# A nanobody against lipoprotein spr

The starting design was a nanobody modelled against lipoprotein spr from Bacteroidales, with its CDR2 and CDR3 loops making most of the contacts.

Target: MFGLVYRIYRKAYRTQVSRSSEQLKAQSRKVSKSNLQEGDLVFFSNHRSSKRVGHVGIYLKDRKFIHASTGRGVIISSLDEPYYRKHWICGGRVR

Starting design: QVQLQESGGGLVQPGGSLRLSCAASGRIPDDADMSWFRQAPGKEREFVAVALRIRDLEFYADSVQGRFTVSRDDAKNTVYLQMNSLKPEDTAVYYCAIQRWVGRSRRKWYWGQGTQVTVSA

A model of the two together, with the target as the first chain:
């Protein structure tokens, strides 16, 4: 499976990471929302209050992240949007 | 209020090329990304390409990868879509879009009127 996170890490950071959202989360160290830095992973659920990863993006800056949306392709979204606030699980940092 | 105007559509034979333009007018956020979408009759609108300002990255739908190229001219506030090796499956109305933030947490999408691309023998 080829994902947006895998492509960005390979292309921009020259690092190979797992293509699976669950393995990406396991591969990374947990980062709080306030400590996010560019390149950190952001993990969301598909269902409110679930801890199961359904979606992943890469943090940029100013509470914004890049991800592959279902209907809009590759876009930048905000952690402050109601959907992403409600579906937030954690951040993750790949060494 | 931002307004988007697409141009460059038309009728072309399979294997041909077209270049679409999308000019933006009005106030545009400095960090706005410009995207291309398309909608064929009876189908949902689908993503085609995006030109991001961050790191000058470009992304494409798998169906057009290697055939379409997105570029931008910031001085003219315009984004282009070069479409090569066109196939009948590329027949659609092509839309330019940007998103604009309302405060910190809400997005608003702005869409052009669309330009028809028809690929047929």
């Amino acid at each position: 499976m080829f994902g947006l996170v895998y492509r960005i890490y390979r292309k921009a950071y020259r690092t190979q990471v797992s293509r699976s959202s669950e393995q990406l989360k396991a591969q990374s160290r947990k980062v709080s929302k306030s400590n996010l830095q560019e390149g950190d992973l952001v993990f969301f659920s598909n269902h409110r209050s679930s801890k199961r990863v359904g979606h992943v993006g890469i943090y940029l800056k100013d509470r914004k992240f890049i991800h592959a949306s279902t209907g809009r392709g590759v876009i930048i979204s905000s952690l402050d949007e109601p959907y992403y606030r409600k579906h937030w699980i954690c951040g993750g940092r790949v060494r | 209020q931002v307004q988007l105007q697409e141009s460059g559509g038309g009728l072309v034979q399979p294997g041909g090329s077209l270049r679409l333009s999308c000019a933006a007018s009005g106030r545009i956020p400095d960090d706005a990304d410009m995207s291309w979408f398309r909608q064929a009759p009876g189908k949902e609108r689908e993503f085609v390409a995006v030109a991001l300002r961050i790191r000058d990255l470009e992304f494409y739908a798998d169906s057009v990868q290697g055939r379409f190229t997105v570029s931008r001219d910031d001085a003219k506030n315009t984004v282009y879509l070069q479409m090569n090796s066109l196939k009948p499956e590329d027949t659609a109305v092509y839309y330019c879009a940007i998103q604009r933030w309302v405060g910190r947490s809400r997005r608003k999408w702005y869409w052009g009127q669309g330009t028809q691309v028809t690929v047929s023998a």

Numbering runs sequentially along each chain, not by an antibody scheme. CDR2 lay against the target's N-terminal helix and neighbouring strands, CDR3 followed target I76 to E81, and framework residues F37 and F47 met target R72. All structures and binding effects here came from computation, not measurement.

## CDR3 and the strand beneath it

The first mutant carried R107->A, removing a CDR3 arginine that hydrogen-bonded to target S77 and formed a salt bridge with E81. Predicted binding was essentially unaffected. The alanine made no lasting contact, while binder R55 gained a hydrogen bond to the backbone of target A12. The salt bridge appeared dispensable, as exposed ones often are.

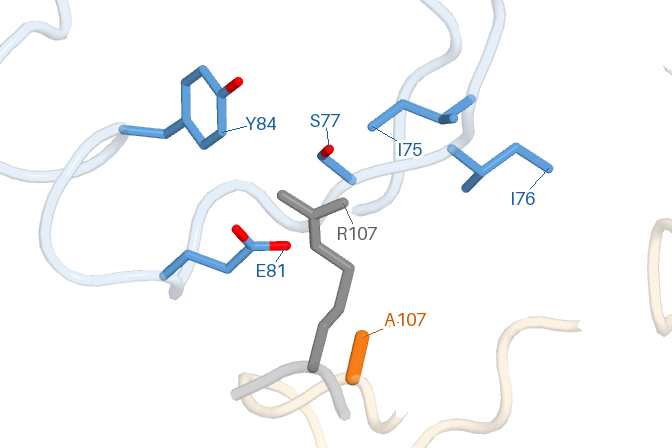
R107->A near target S77 and E81, with the old side chain gray, the new one orange and target residues blue. Dashes in these pictures mark polar contacts in a single prediction; a bond that most other predictions lack is treated as absent in the text.

Q99->Y, W101->L, R104->S and R107->A were combined in CDR3. Q99 had bonded to the backbone of target I76, W101 had covered K64, I76 to S78 and E81, and the arginines had paired with D80 and E81. Relative to the best design so far, this made a far poorer predicted binder. No reliable pose emerged, perhaps because so much of the loop's grip changed together.

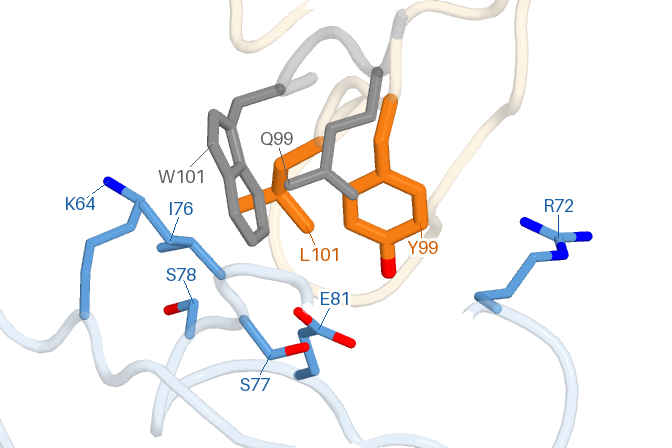
W101->L and Q99->Y laid onto the earlier pose, near target K64, R72 and I76.

In CDR1, D33->F replaced an aspartate that only grazed target I76. Its predicted affinity roughly equalled that of the best design so far. The ring settled against I76, and binder R55 and L57 reached target Y13 and A12, but the added contact brought no evident benefit.

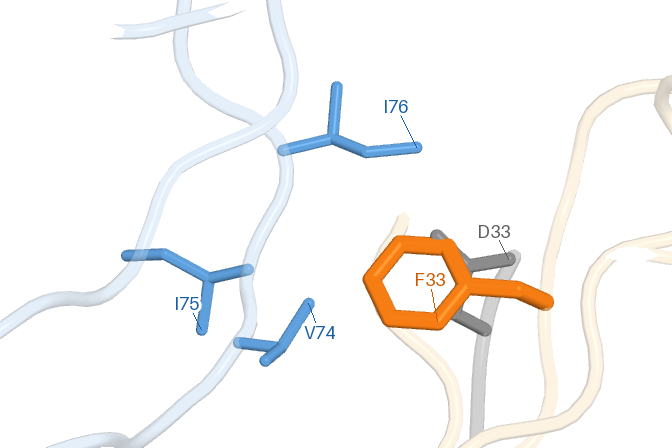
D33->F beside target V74, I75 and I76.

## The two flanks of the site

The next mutant joined R55->H and F59->A in CDR2 with R104->N and R107->F in CDR3. The arginines had paired with target E38, D80 and E81, and F59 had rested on L4, I8, I66 and V74. Binding was expected to be much weaker than for the best design so far. The model found no convincing placement; losing a hydrophobic ring and several charge pairs may have loosened both flanks.

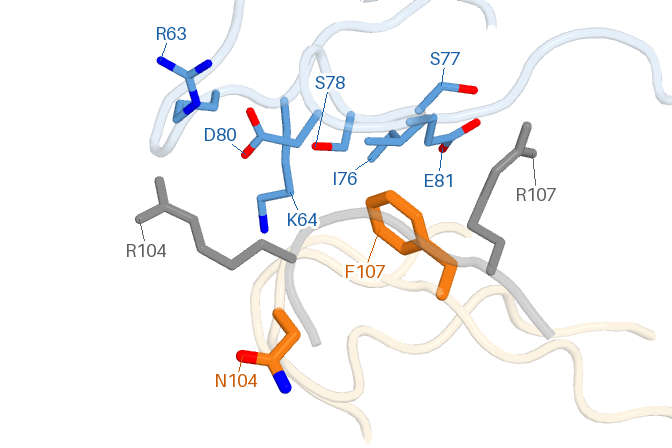
R107->F and R104->N near target S77, D80 and E81.

V50->S, F59->I, R104->K and S105->D were examined together. V50 and F59 had shared target V74, while R104 and S105 had met D80. Predicted binding was diminished, and the pose became uncertain. Less hydrophobic cover and an acid beside target D80 were both plausible causes.

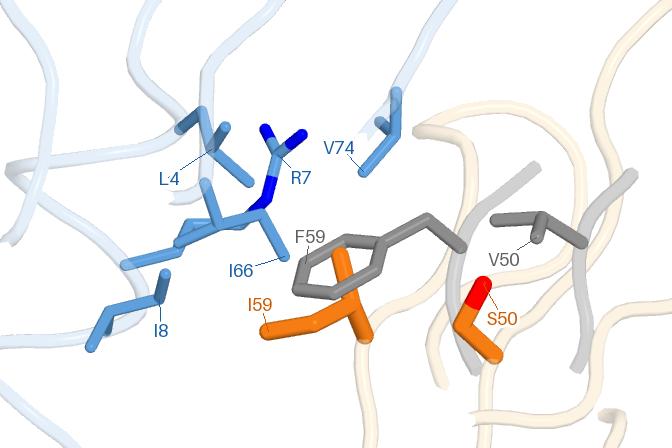
F59->I and V50->S near target L4, I8 and V74.

L52->M, I54->T, F59->I and Q99->E altered residues that had touched target I66, L60, the helix and the I76 backbone, respectively. The result was a far poorer predicted binder than the best design so far, without a dependable pose. Glutamate lacks glutamine's hydrogen-bond donor, which may have mattered, though no single change could be blamed.

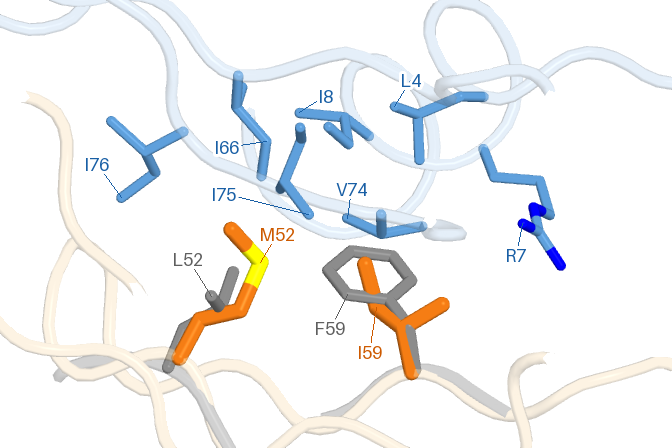
F59->I and L52->M laid onto the earlier pose, near target I8, I66 and V74.

## The rim

S105->N changed a CDR3 serine resting against target D80. The computed affinity matched that of the best design so far. Asparagine kept the same contact, suggesting room for either small polar residue.

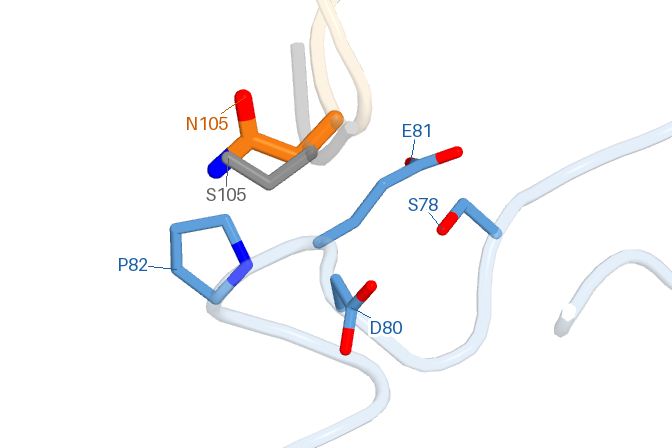
S105->N beside target D80 and E81.

R104->Q replaced an arginine that paired with target D80, lay near the like-charged R63 and bonded through its backbone to S78. Expected binding was on par with the best design so far. Only the backbone bond remained, so the lost attraction and relieved repulsion may have cancelled.

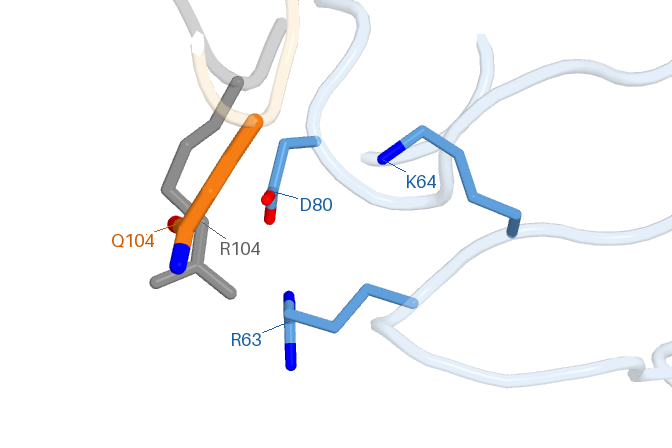
R104->Q near target R63, K64 and D80.

I54->M was examined in CDR2, where isoleucine had leaned on target L60. It left predicted binding about the same. Methionine reached K61 as well, while CDR3 contacts shifted a little; the extra reach apparently added little.

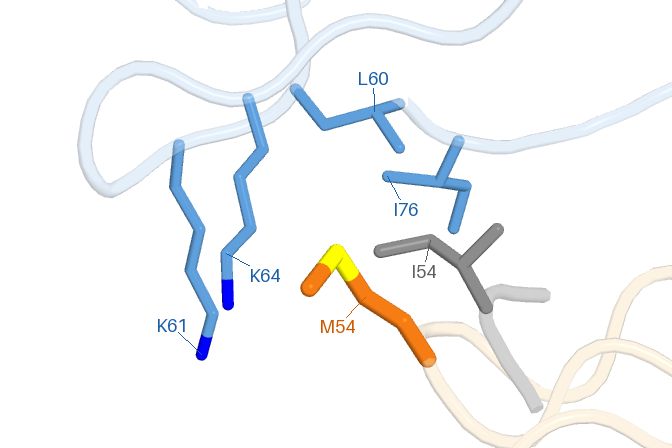
I54->M beside target L60 and K61.

## CDR2 and the target's helix

E58->S and F59->Y were combined with R104->S and R107->G. E58 had brushed target K11, F59 had joined the helix to I66 and V74, and the arginines had met D80 and E81. This made a much poorer predicted binder than the best design so far. With no trustworthy pose, a hydroxyl on the hydrophobic patch and a floppier CDR3 remained only possible explanations.

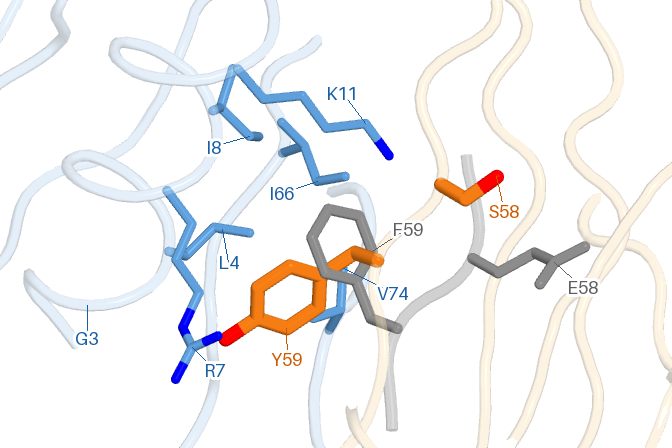
F59->Y and E58->S near target L4, I8 and K11.

R55->W replaced the CDR2 arginine that formed a salt bridge with target E38. Its predicted affinity exceeded that of the best design so far, and the change was carried forward. Tryptophan nestled among target I8, A12, L60 and I66, and the backbones of binder W55 and D56 bonded to target K11. Filling this hydrophobic hollow between helix and strands was probably worth more than the charge pair.

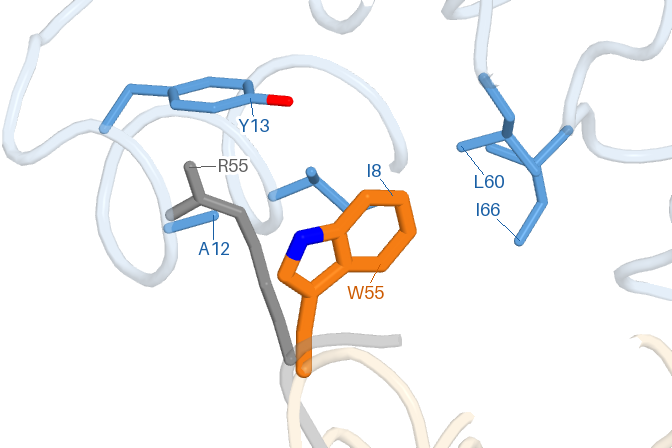
R55->W, with the old binder laid onto the new pose, among target I8, A12, L60 and I66.

The following mutant carried W55->V, F59->W, W101->T and S105->L. W55 had filled the hollow, F59 now touched target L4, R7 and V74, W101 covered the I76 strand, and S105 met D80. Binding was expected to be weaker than for the best design so far. V55 packed only against target I8 and T101 had no steady contact, suggesting that both were too small, although W59 and L105 still touched the target.

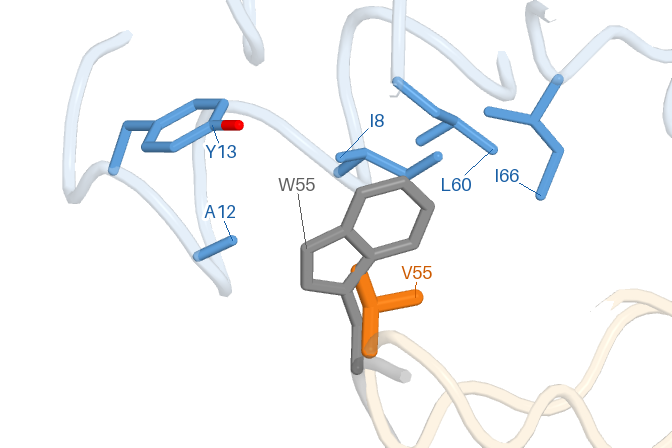
W55->V among target I8, A12, L60 and I66.

F59->W was then examined alone, enlarging the ring on target L4, R7 and V74. Predicted binding was diminished. Tryptophan exchanged R7 for G3, binder F47 lost target M1, and binder D31 gained a salt bridge to target K64. These mixed shifts did not clearly explain the decline.

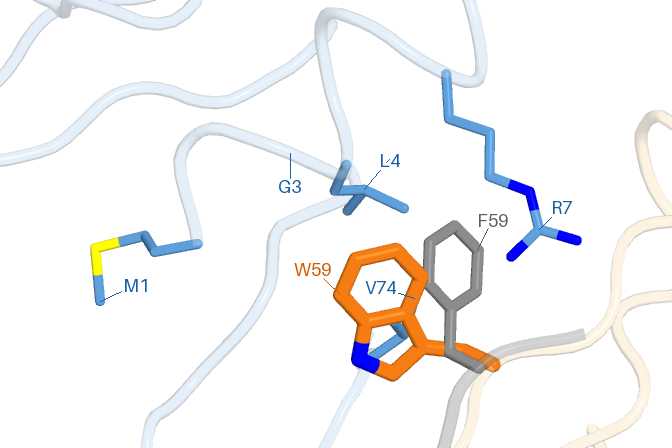
F59->W near target G3, L4, R7 and V74.

L52->I and D56->T were combined with W101->L and R107->Y. L52 had touched target I66 and V74, D56 had bonded to K11, W101 had spanned K64 to the I76 strand, and R107 had met S77 and E81. This was a poorer predicted binder than the best design so far. Both CDR2 positions kept their contacts and Y107 lay along target I76 to S78, but L101 merely skimmed K64. The missing ring at 101 was a likely contributor.

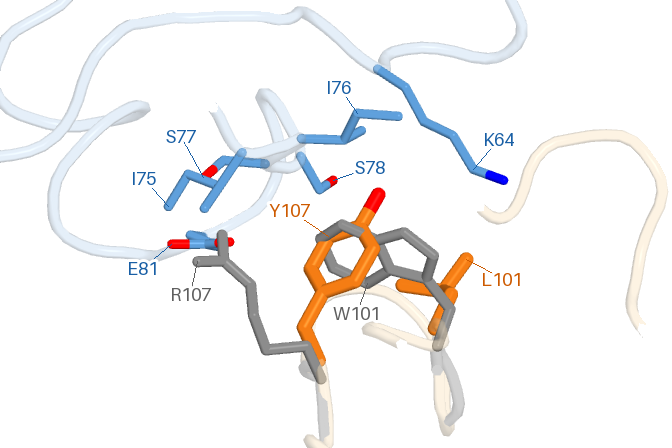
R107->Y and W101->L near target K64, I76 and S78.

W55->R, E58->R, Q99->R and R104->P changed the residue in the hollow and three that had bonded to target R7, I76 and S78. The predicted affinity trailed far behind that of the best design so far, and no credible pose was found. Emptying the hollow, adding positive charge near a basic surface and removing a backbone NH with proline could each have contributed.

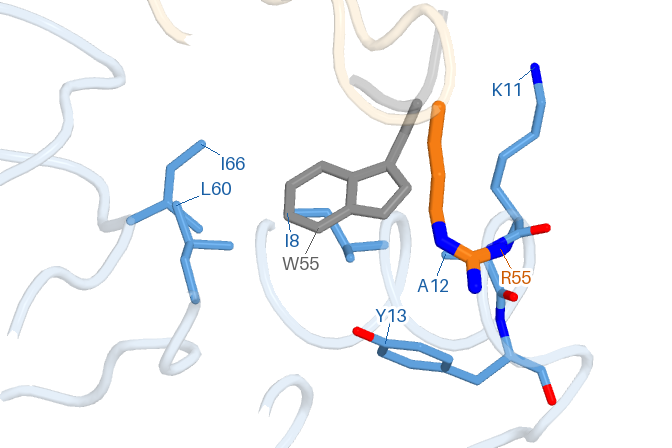
W55->R laid onto the earlier pose, among target I8, A12, L60 and I66.

## Around target I76 and V74

D31->Y, I54->V, F59->W and W101->F came next. D31 and I54 had scarcely reached target I76 and L60, F59 had rested on the helix and V74, and W101 on K64, I76 to S78 and E81. Binding was expected to be stronger than for the best design so far, and all four changes were kept.

Y31 and F101 both lay against target K64 and I76, V54 met E38, and W59 touched G3, L4, R7 and V74. Binder D30 gained a salt bridge to target K61, and binder F47 a backbone bond to target G71. The paired rings may have covered I76 better, but the gain belonged to the combination, particularly since F59->W alone had lowered predicted binding.

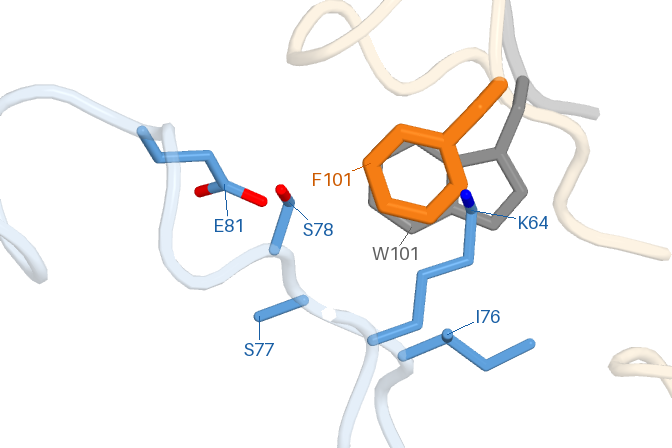
W101->F near target K64, I76, S77 and S78.

Q99->R was examined on this design, where glutamine bonded to the backbones of target V74 and I76 and lay against I75. Predicted binding was sharply diminished. Arginine bonded to I76 and S77 but lost V74 and approached the positive target R72; the new bonds from binder D30 and F47 also vanished. It was probably too long and wrongly charged for this spot.

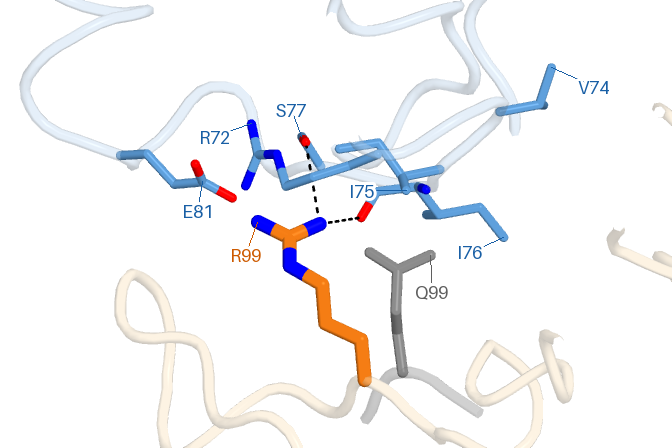
Q99->R near target R72, V74 and I76.

L52->H, W55->F, D56->E and S105->T altered residues touching target V74, the hollow, K11, and D80 and E81, respectively. They made a poorer predicted binder than the best design so far. H52 gained contacts along the target's V74 strand, but F55 no longer reached Y13, I58 or I66, E56 lacked the K11 salt bridge, and T105 lost E81. A less completely filled hollow may have been part of the cost.

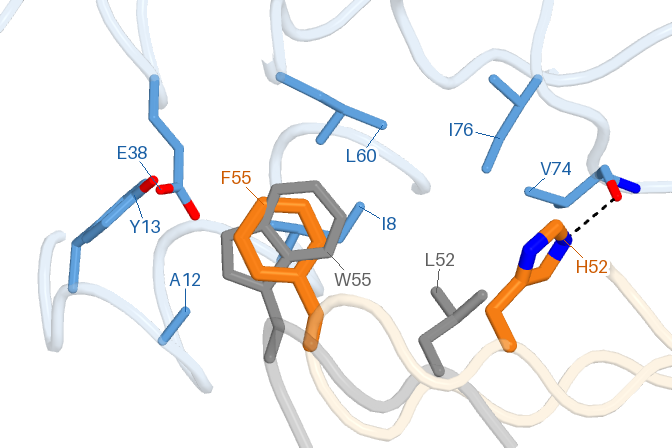
W55->F and L52->H near target I8, Y13, L60 and V74.

## The whole interface

The best design overall carried D31->Y, I54->V, R55->W, F59->W and W101->F. It was predicted to bind far better than the start, with moderate confidence in its interface.

Final design: QVQLQESGGGLVQPGGSLRLSCAASGRIPDYADMSWFRQAPGKEREFVAVALRVWDLEWYADSVQGRFTVSRDDAKNTVYLQMNSLKPEDTAVYYCAIQRFVGRSRRKWYWGQGTQVTVSA

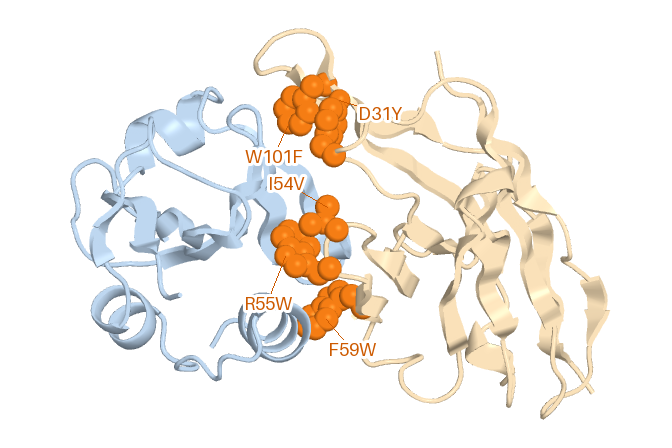
The final complex, with the target pale blue, the binder pale orange and side chains differing from the start as orange spheres.

The predictions favored tryptophan at binder position 55, filling the hollow around target I8, A12, L60 and I66, and neutral glutamine at 99, bonding to the backbone of the V74 to I76 strand. They also favored an aromatic ring at 101, accompanied by tyrosine at 31, over target K64 and I76. Position 59 suited a hydrophobic ring against the helix, though tryptophan succeeded only alongside other changes.

Binder positions 104, 105 and 107 tolerated the single changes tried, so their rim contacts seemed secondary. The predictions argued against arginine at 99, smaller side chains at 55 or 101, and disturbing several of these anchors at once.